# Editing a two-helix minibinder against a histidine kinase

The starting design was a 66-residue minibinder that laid its two helices along a largely helical surface of a histidine kinase from Phyllobacteriaceae.

The target sequence, which may be a single domain of the protein: MKIDLGEVLDPFRRHVIDIKDALAHARYRYDGLDLILEAVSDSKVRGASQEIFAVAGEKMNVVDDMLDELYRQLSDVDRMLEAYASQRE

The starting binder sequence: SSESSLSAEERAVRAIARKMLAKMEKQLLKAMAFVNKNKKNNGTLKKIAKKLKTFKKLLKKIMAKV

Structure prediction before any mutation:
């Protein structure tokens, strides 16, 4: 019997894509706020705010890298099942 | 192929699948730990923590079927 884990794995792929989309929207928003902060005349307030946004962005990059690895592992499972199915056909 | 041969091959495929799913669980737990550690005062990471929890529930269900 052919094992079709591709249909079973589809919810995982959608979750990864949704999470990456949420990260992309947040990063775009933070970049826009950083441009607005350039207009803040108080350099102490500006610097502290920019550091907070930069730290948040770095954390989002780490999560994005972890999600890329999860997506890669899903692709590895798909390739293994496809190879097995081809040998059975 | 005999029925025994097909059953043995299916067991081998399932064993490989279990190993790969366990590797995914390790990575997922690592991501969840990082996000939970860093989600304070970060609404985006709070949302992501919830989505990763859902991901883990789905992964657990599939692991139980394999």
């Amino acid at each position: 019997m052919k094992i079709d884990l591709g249909e079973v794995l589809d919810p995982f792929r959608r979750h990864v894509i949704d999470i990456k989309d949420a990260l992309a929207h947040a990063r775009y928003r933070y970049d826009g706020l950083d441009l607005i902060l350039e207009a803040v005349s108080d350099s102490k307030v500006r610097g502290a705010s920019q550091e907070i946004f930069a730290v948040a962005g770095e954390k989002m990059n780490v999560v994005d890298d972890m999600l890329d690895e999860l997506y890669r592992q899903l692709s590895d499972v798909d390739r293994m099942l496809e190879a097995y199915a081809s040998q059975r056909e | 192929s005999s029925e025994s041969s097909l059953s043995a091959e299916e067991r081998a495929v399932r064993a490989i699948a279990r190993k790969m799913l366990a590797k995914m669980e390790k990575q997922l737990l690592k991501a969840m730990a990082f996000v939970n550690k860093n989600k304070k005062n970060n609404g985006t990471l709070k949302k992501i923590a919830k989505k990763l929890k859902t991901f883990k529930k789905l992964l657990k269900k599939i692991m139980a079927k394999v």

The binder's first helix ran from a salt bridge between its Glu9 and target Arg88, past target Met80, Leu70 and Met66, to a hydrogen bond between its Asn38 and target Lys59. The second helix came back along target Ala26, Ile19, His15 and Phe12, presenting mostly hydrophobic side chains. All structures and binding effects described here were computed rather than measured.

Each edit was made to the binder and judged against the working design, meaning the best one up to that point.

## Design 1: Ala31→Ile

Ala31→Ile made the modelled interaction much stronger. From the first helix, alanine had reached only target Met66, whereas isoleucine also met Leu67 and Leu70. The larger side chain probably filled hydrophobic space that a methyl group had left empty. This became the working design.

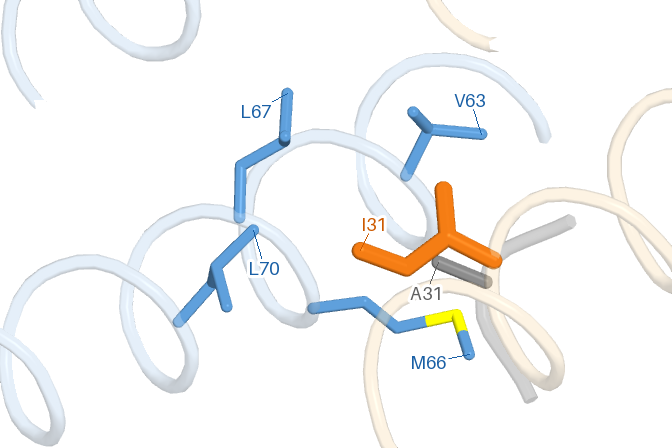
Ala31→Ile, with the old side chain in gray, the new one in orange, and target Val63, Met66, Leu67 and Leu70 in blue. Dashes in these pictures mark polar contacts in a single prediction; only those that persist from model to model count as bonds in the text.

## Design 2: Ile31→Gln

Ile31→Gln was strongly disfavored by the calculation. No reliable binding arrangement emerged, so the new contacts could not be read. Glutamine has length, but its amide would presumably lack hydrogen-bond partners among the side chains of target Met66, Leu67 and Leu70.

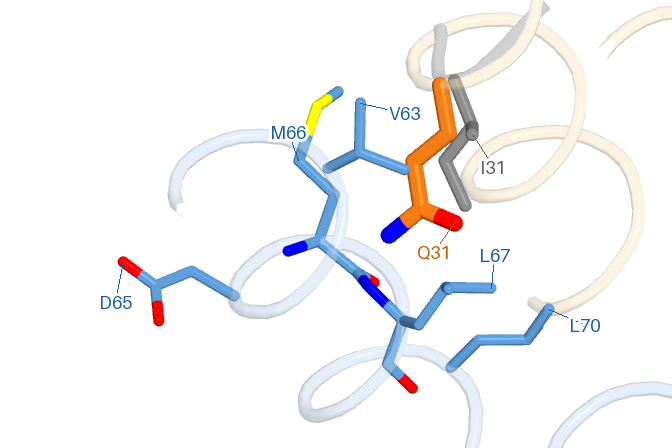
Ile31→Gln, superimposed on the earlier design's pose, with target Val63, Asp65, Met66, Leu67 and Leu70.

## Design 3: Ile31→Val

With Ile31→Val, the modelled interaction weakened. Valine, one carbon smaller, kept target Met66 but lost Leu67 and Leu70. Taken together, the variants suggested that this position needed both nonpolar character and enough reach, and Ile31 stayed.

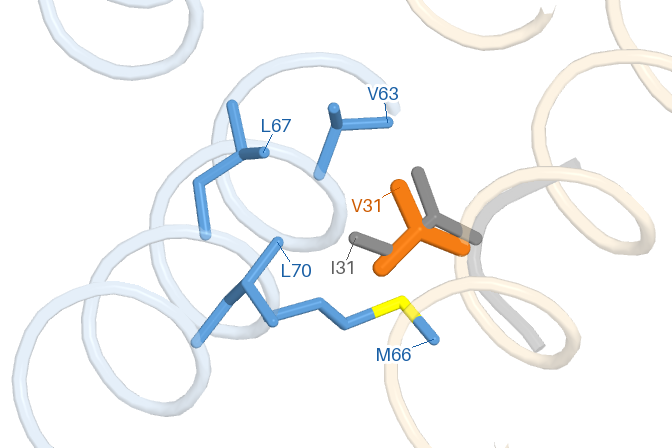
Ile31→Val beside target Val63, Met66, Leu67 and Leu70.

## Design 4: Thr44→Asp

The calculation favored Thr44→Asp. Threonine, near the start of the second helix, had rested against target Ala26 and Met60. Aspartate kept those neighbors and added a salt bridge to target Arg29 and a hydrogen bond to Tyr30. A carboxylate suits both a positive charge and a hydroxyl donor, which likely explained the gain. Asp44 joined Ile31 in the working design.

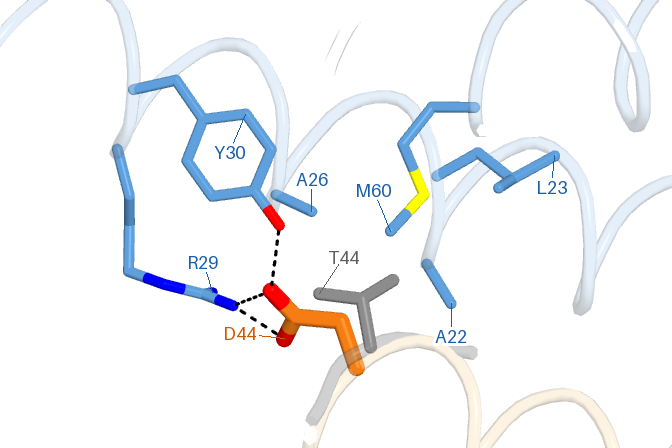
Thr44→Asp among target Ala22, Leu23, Ala26, Arg29, Tyr30 and Met60.

## Design 5: Leu58→Met

Leu58→Met left the modelled interaction about the same. Both side chains lay against target Pro11 and Phe12, and methionine also reached His15. The patch seemed to accept either of these similarly sized nonpolar residues, and leucine was retained.

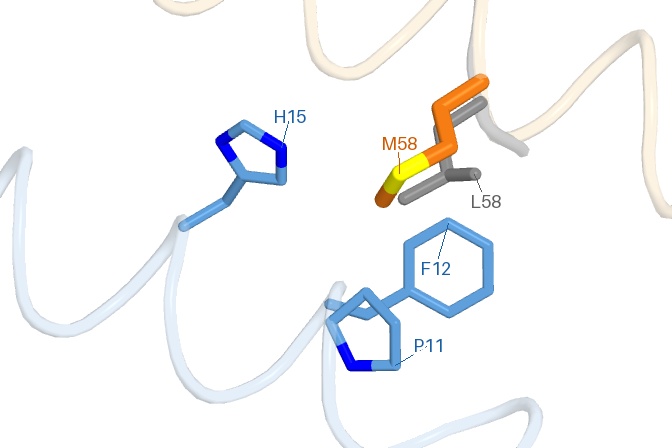
Leu58→Met with target Pro11, Phe12 and His15.

## Design 6: Ile48→Gln

Ile48→Gln weakened the modelled interaction sharply. Isoleucine had covered target Ile19 and Leu23, but glutamine kept only Ile19. Setting an amide against this aliphatic surface probably cost favorable interactions with water as well as packing.

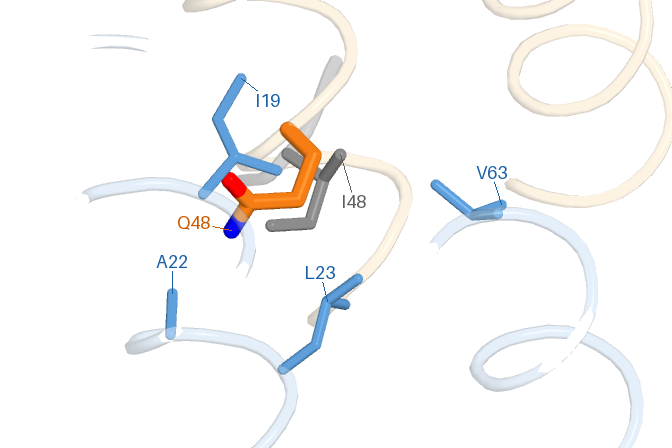
Ile48→Gln near target Ile19, Ala22, Leu23 and Val63.

## Design 7: Glu9→Ile

The calculation heavily disfavored Glu9→Ile. Glutamate had leaned on target Tyr84 and paired with Arg88, while the variant could not be placed on the target with any certainty. Isoleucine cannot form a salt bridge, so the loss of that pairing was a plausible cause.

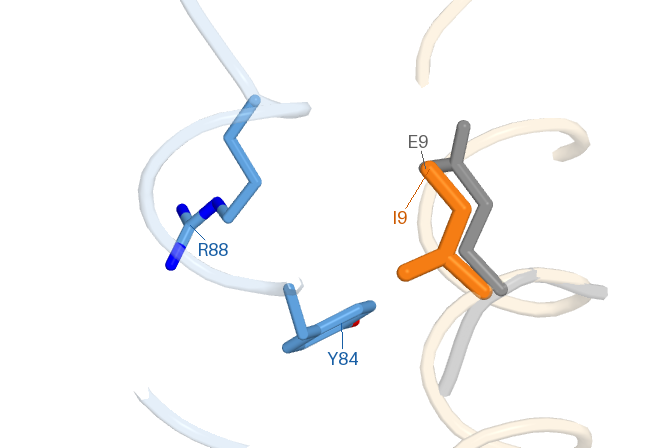
Glu9→Ile with target Tyr84 and Arg88.

## Design 8: Val35→Ile

Val35→Ile gave a weaker modelled interaction. Either residue touched only target Val63, so the extra carbon found no new partner. Elsewhere, the binder lost contacts with target Met1 and Ile3, and its Leu45 parted from target Lys59. The added bulk may have shifted the binder, though the local contacts did not explain the result.

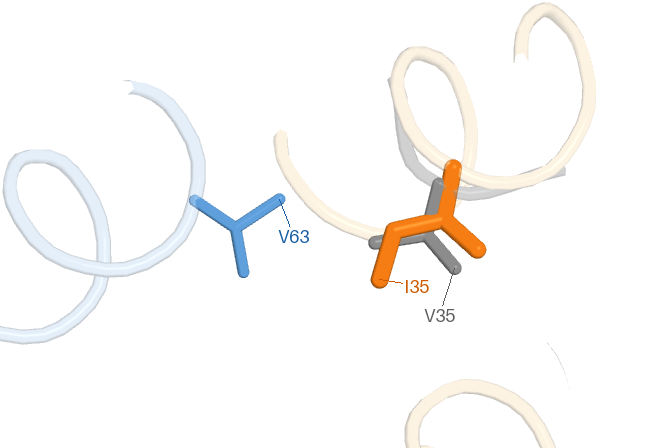
Val35→Ile next to target Val63.

## Design 9: Ser5→Gly

Ser5→Gly made no appreciable difference to the calculation. Neither residue, near the binder's amino terminus, held a lasting contact with the target. Glycine tends to loosen helices, but that apparently mattered little so close to the chain end. Serine stayed.

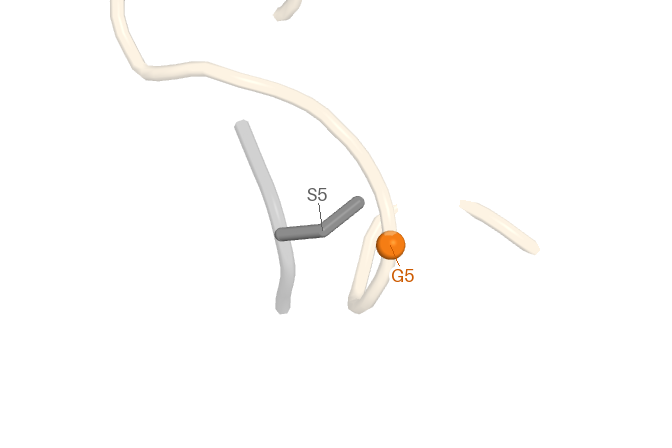
Ser5→Gly, with no target residue near enough to be drawn.

## Design 10: Leu45→Ile

After Leu45→Ile, the modelled interaction was much weaker. Leucine had sat against target Lys59 and Met60, and the variant yielded no dependable model of the complex. Isoleucine has the same atoms but branches closer to the backbone, which may have disturbed the fit or the start of the second helix.

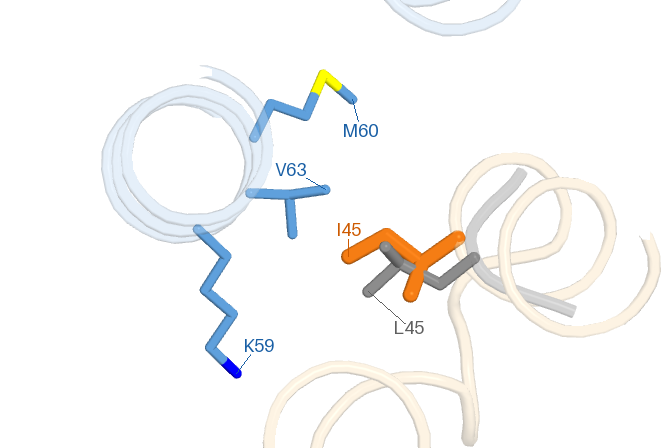
Leu45→Ile with target Lys59, Met60 and Val63.

## Design 11: Gln27→Leu

Gln27→Leu was disfavored by the calculation. Leucine preserved the contacts with target Glu69 and Leu70 but could not make glutamine's hydrogen bond to the backbone of target Met66. Binder Ile31 also lost touch with target Leu67. The amide may therefore have helped to position the neighboring hydrophobic residues.

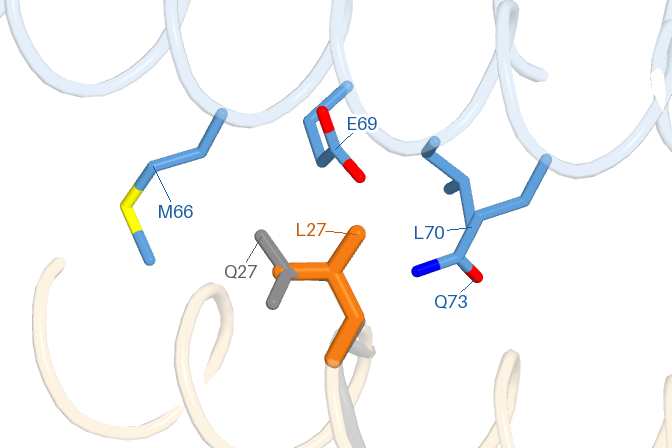
Gln27→Leu alongside target Met66, Glu69, Leu70 and Gln73.

## Design 12: Phe55→Leu

Phe55→Leu greatly strengthened the modelled interaction. Phenylalanine, midway along the second helix, had contacted target Phe12, His15, Val16 and Leu70. Leucine exchanged Leu70 for Ile19 and kept the rest. On the first helix, binder Leu28 now met target Leu70 and binder Met24 met target Gln73, although some other contacts lapsed.

The smaller side chain perhaps let both helices settle more comfortably. Leu55 was carried forward with Ile31 and Asp44.

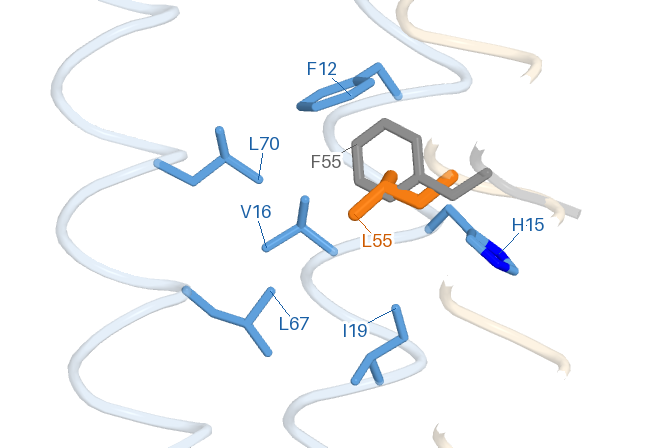
Phe55→Leu among target Phe12, His15, Val16, Ile19, Leu67 and Leu70.

## Design 13: Asn38→Glu

The modelled interaction was essentially unchanged by Asn38→Glu. A hydrogen bond to target Lys59 became a salt bridge, and binder Asn42 gained a hydrogen bond to target Tyr30. The cost of drawing a charge away from water may have offset the attraction. Asn38 was kept.

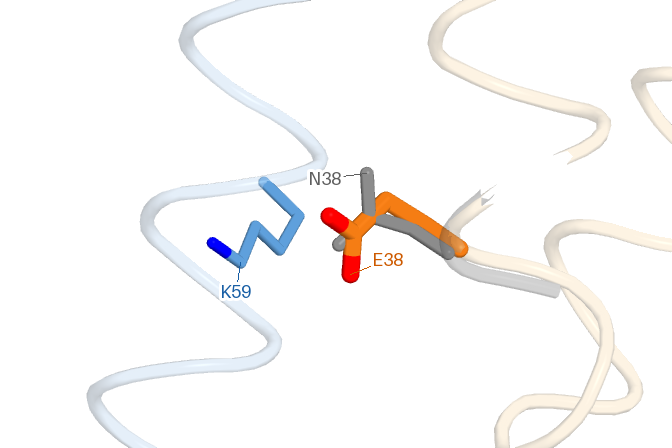
Asn38→Glu with target Lys59.

## Design 14: Met24→Val

Met24→Val came out roughly neutral in the calculation. Methionine had spanned target Phe12, Leu70, Gln73 and Leu74, whereas valine reached only Gln73. New contacts from binder Leu21 to target Val77 and from binder Ile62 to target Leu74 may have compensated. The edit was not adopted.

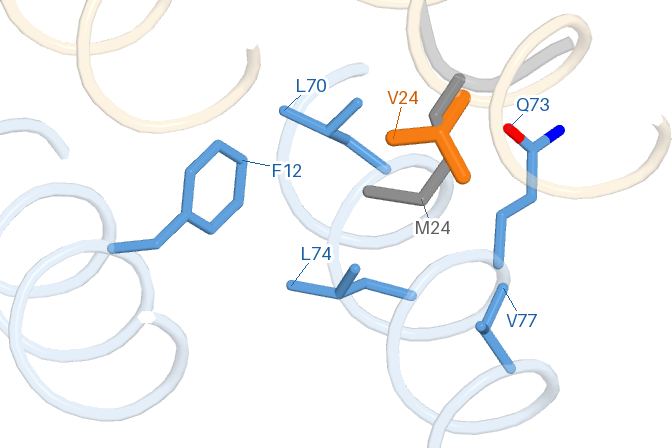
Met24→Val near target Phe12, Leu70, Gln73, Leu74 and Val77.

## Design 15: Val35→Trp

The calculation disfavored Val35→Trp. Tryptophan extended beyond target Val63 to Leu23, Lys59 and Met60, and made a backbone hydrogen bond with Lys59. However, binder Gln27 lost its hydrogen bond to target Met66 and its contacts with Glu69 and Leu70. As with isoleucine, enlarging position 35 seemed to compromise the fit elsewhere.

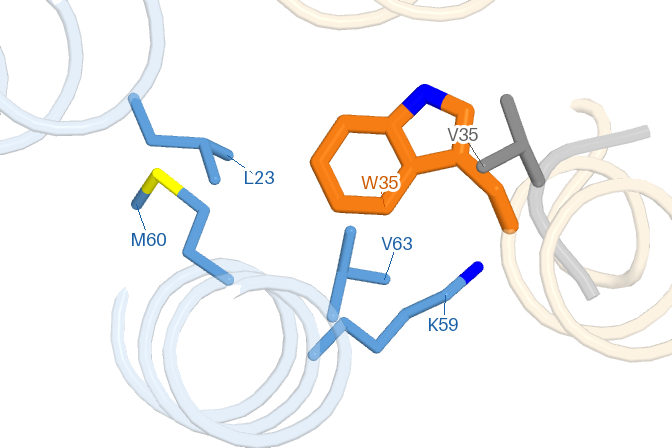
Val35→Trp with target Leu23, Lys59, Met60 and Val63.

## Design 16: Leu28→Asn

With Leu28→Asn, the modelled interaction held about level. Leucine had rested on target Leu70, which asparagine only grazed. Other binder residues, including Gln27 and Ile31, also covered that spot, perhaps making this contact dispensable. The working design kept Leu28.

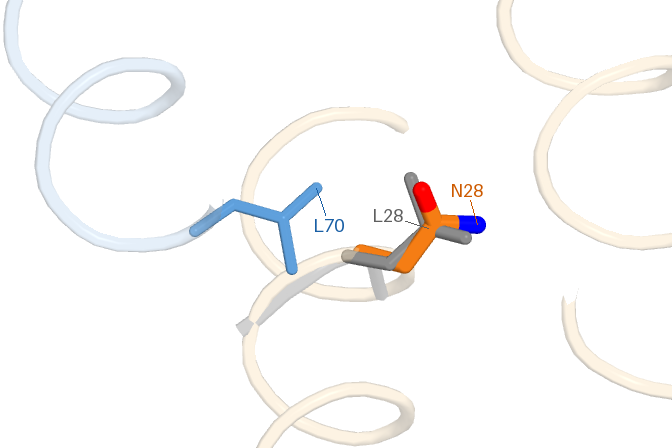
Leu28→Asn beside target Leu70.

## Design 17: Phe34→Val

Phe34→Val weakened the modelled interaction. The aromatic ring had stretched across target Lys59, Val62 and Val63, and valine retained only Val63. Among other shifts, binder Ile31 lost target Leu70. Valine was probably too short to cover this broad patch.

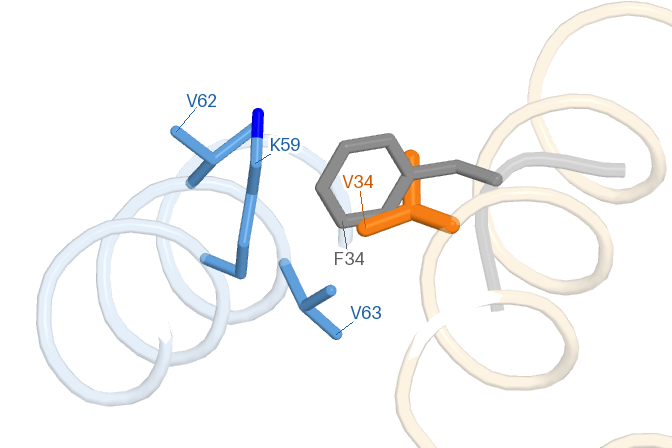
Phe34→Val with target Lys59, Val62 and Val63.

## Design 18: Lys51→Gly

Lys51→Gly was strongly disfavored by the calculation. Lysine had lain along target His15 and Ile19 and formed a salt bridge with Asp18. Glycine kept only the backbone hydrogen bond to His15, and neighboring binder Leu52 lost target Ile19. Lost packing, lost charge and a more flexible helix could all have contributed, and this edit could not separate them.

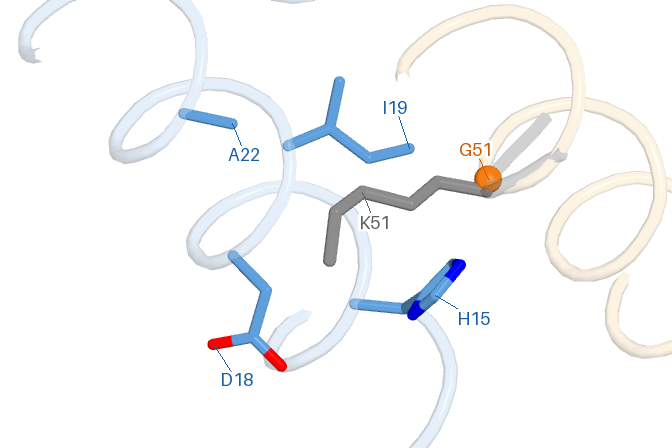
Lys51→Gly near target His15, Asp18, Ile19 and Ala22.

## Design 19: Thr54→Ile

Thr54→Ile had little effect on the modelled interaction. Both residues touched only target His15, so the extra hydrophobic surface apparently found nothing useful to cover. Threonine remained.

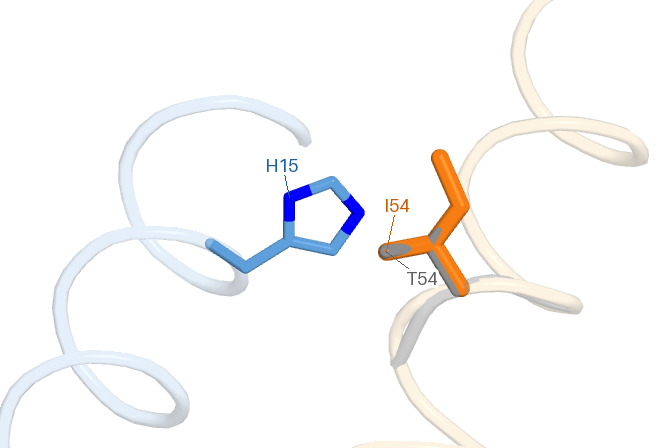
Thr54→Ile next to target His15.

## The final design: Ala31→Ile/Thr44→Asp/Phe55→Leu

Design 12 was the best overall. It had a confidently predicted interface and a much stronger modelled interaction than the starting design.

Its sequence: SSESSLSAEERAVRAIARKMLAKMEKQLLKIMAFVNKNKKNNGDLKKIAKKLKTLKKLLKKIMAKV

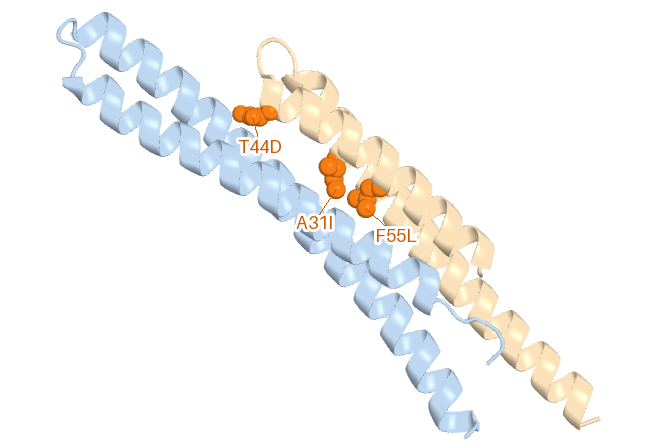
The final complex, with the target in pale blue, the binder in pale orange and the side chains of Ala31→Ile/Thr44→Asp/Phe55→Leu as orange spheres.

## What this target wants from a binder

The predictions favored a hydrophobic center with closely matched side chains. On the binder's first helix, that meant Ile31 against target Met66, Leu67 and Leu70, a broad Phe34 over target Val62 and Val63, and a compact Val35. On the second, it meant Leu45 by target Met60, Ile48 on target Ile19 and Leu23, and leucine rather than phenylalanine at position 55, between target Phe12 and Ile19.

Around that center, the calculation preferred polar residues with specific partners. Binder Glu9 and Asp44 paired with target Arg88 and Arg29 respectively, binder Lys51 with target Asp18, and binder Gln27 with the backbone of target Met66. Binder positions 5, 24, 28, 38, 54 and 58 tolerated the one replacement tried at each.

The predictions argued against glutamine at positions 31 and 48, smaller residues at 31 and 34, extra bulk at 35, isoleucine at 45, and removing the paired polar side chains. Added contacts alone did not ensure stronger predicted binding, which seemed to depend on how well both helices sat together.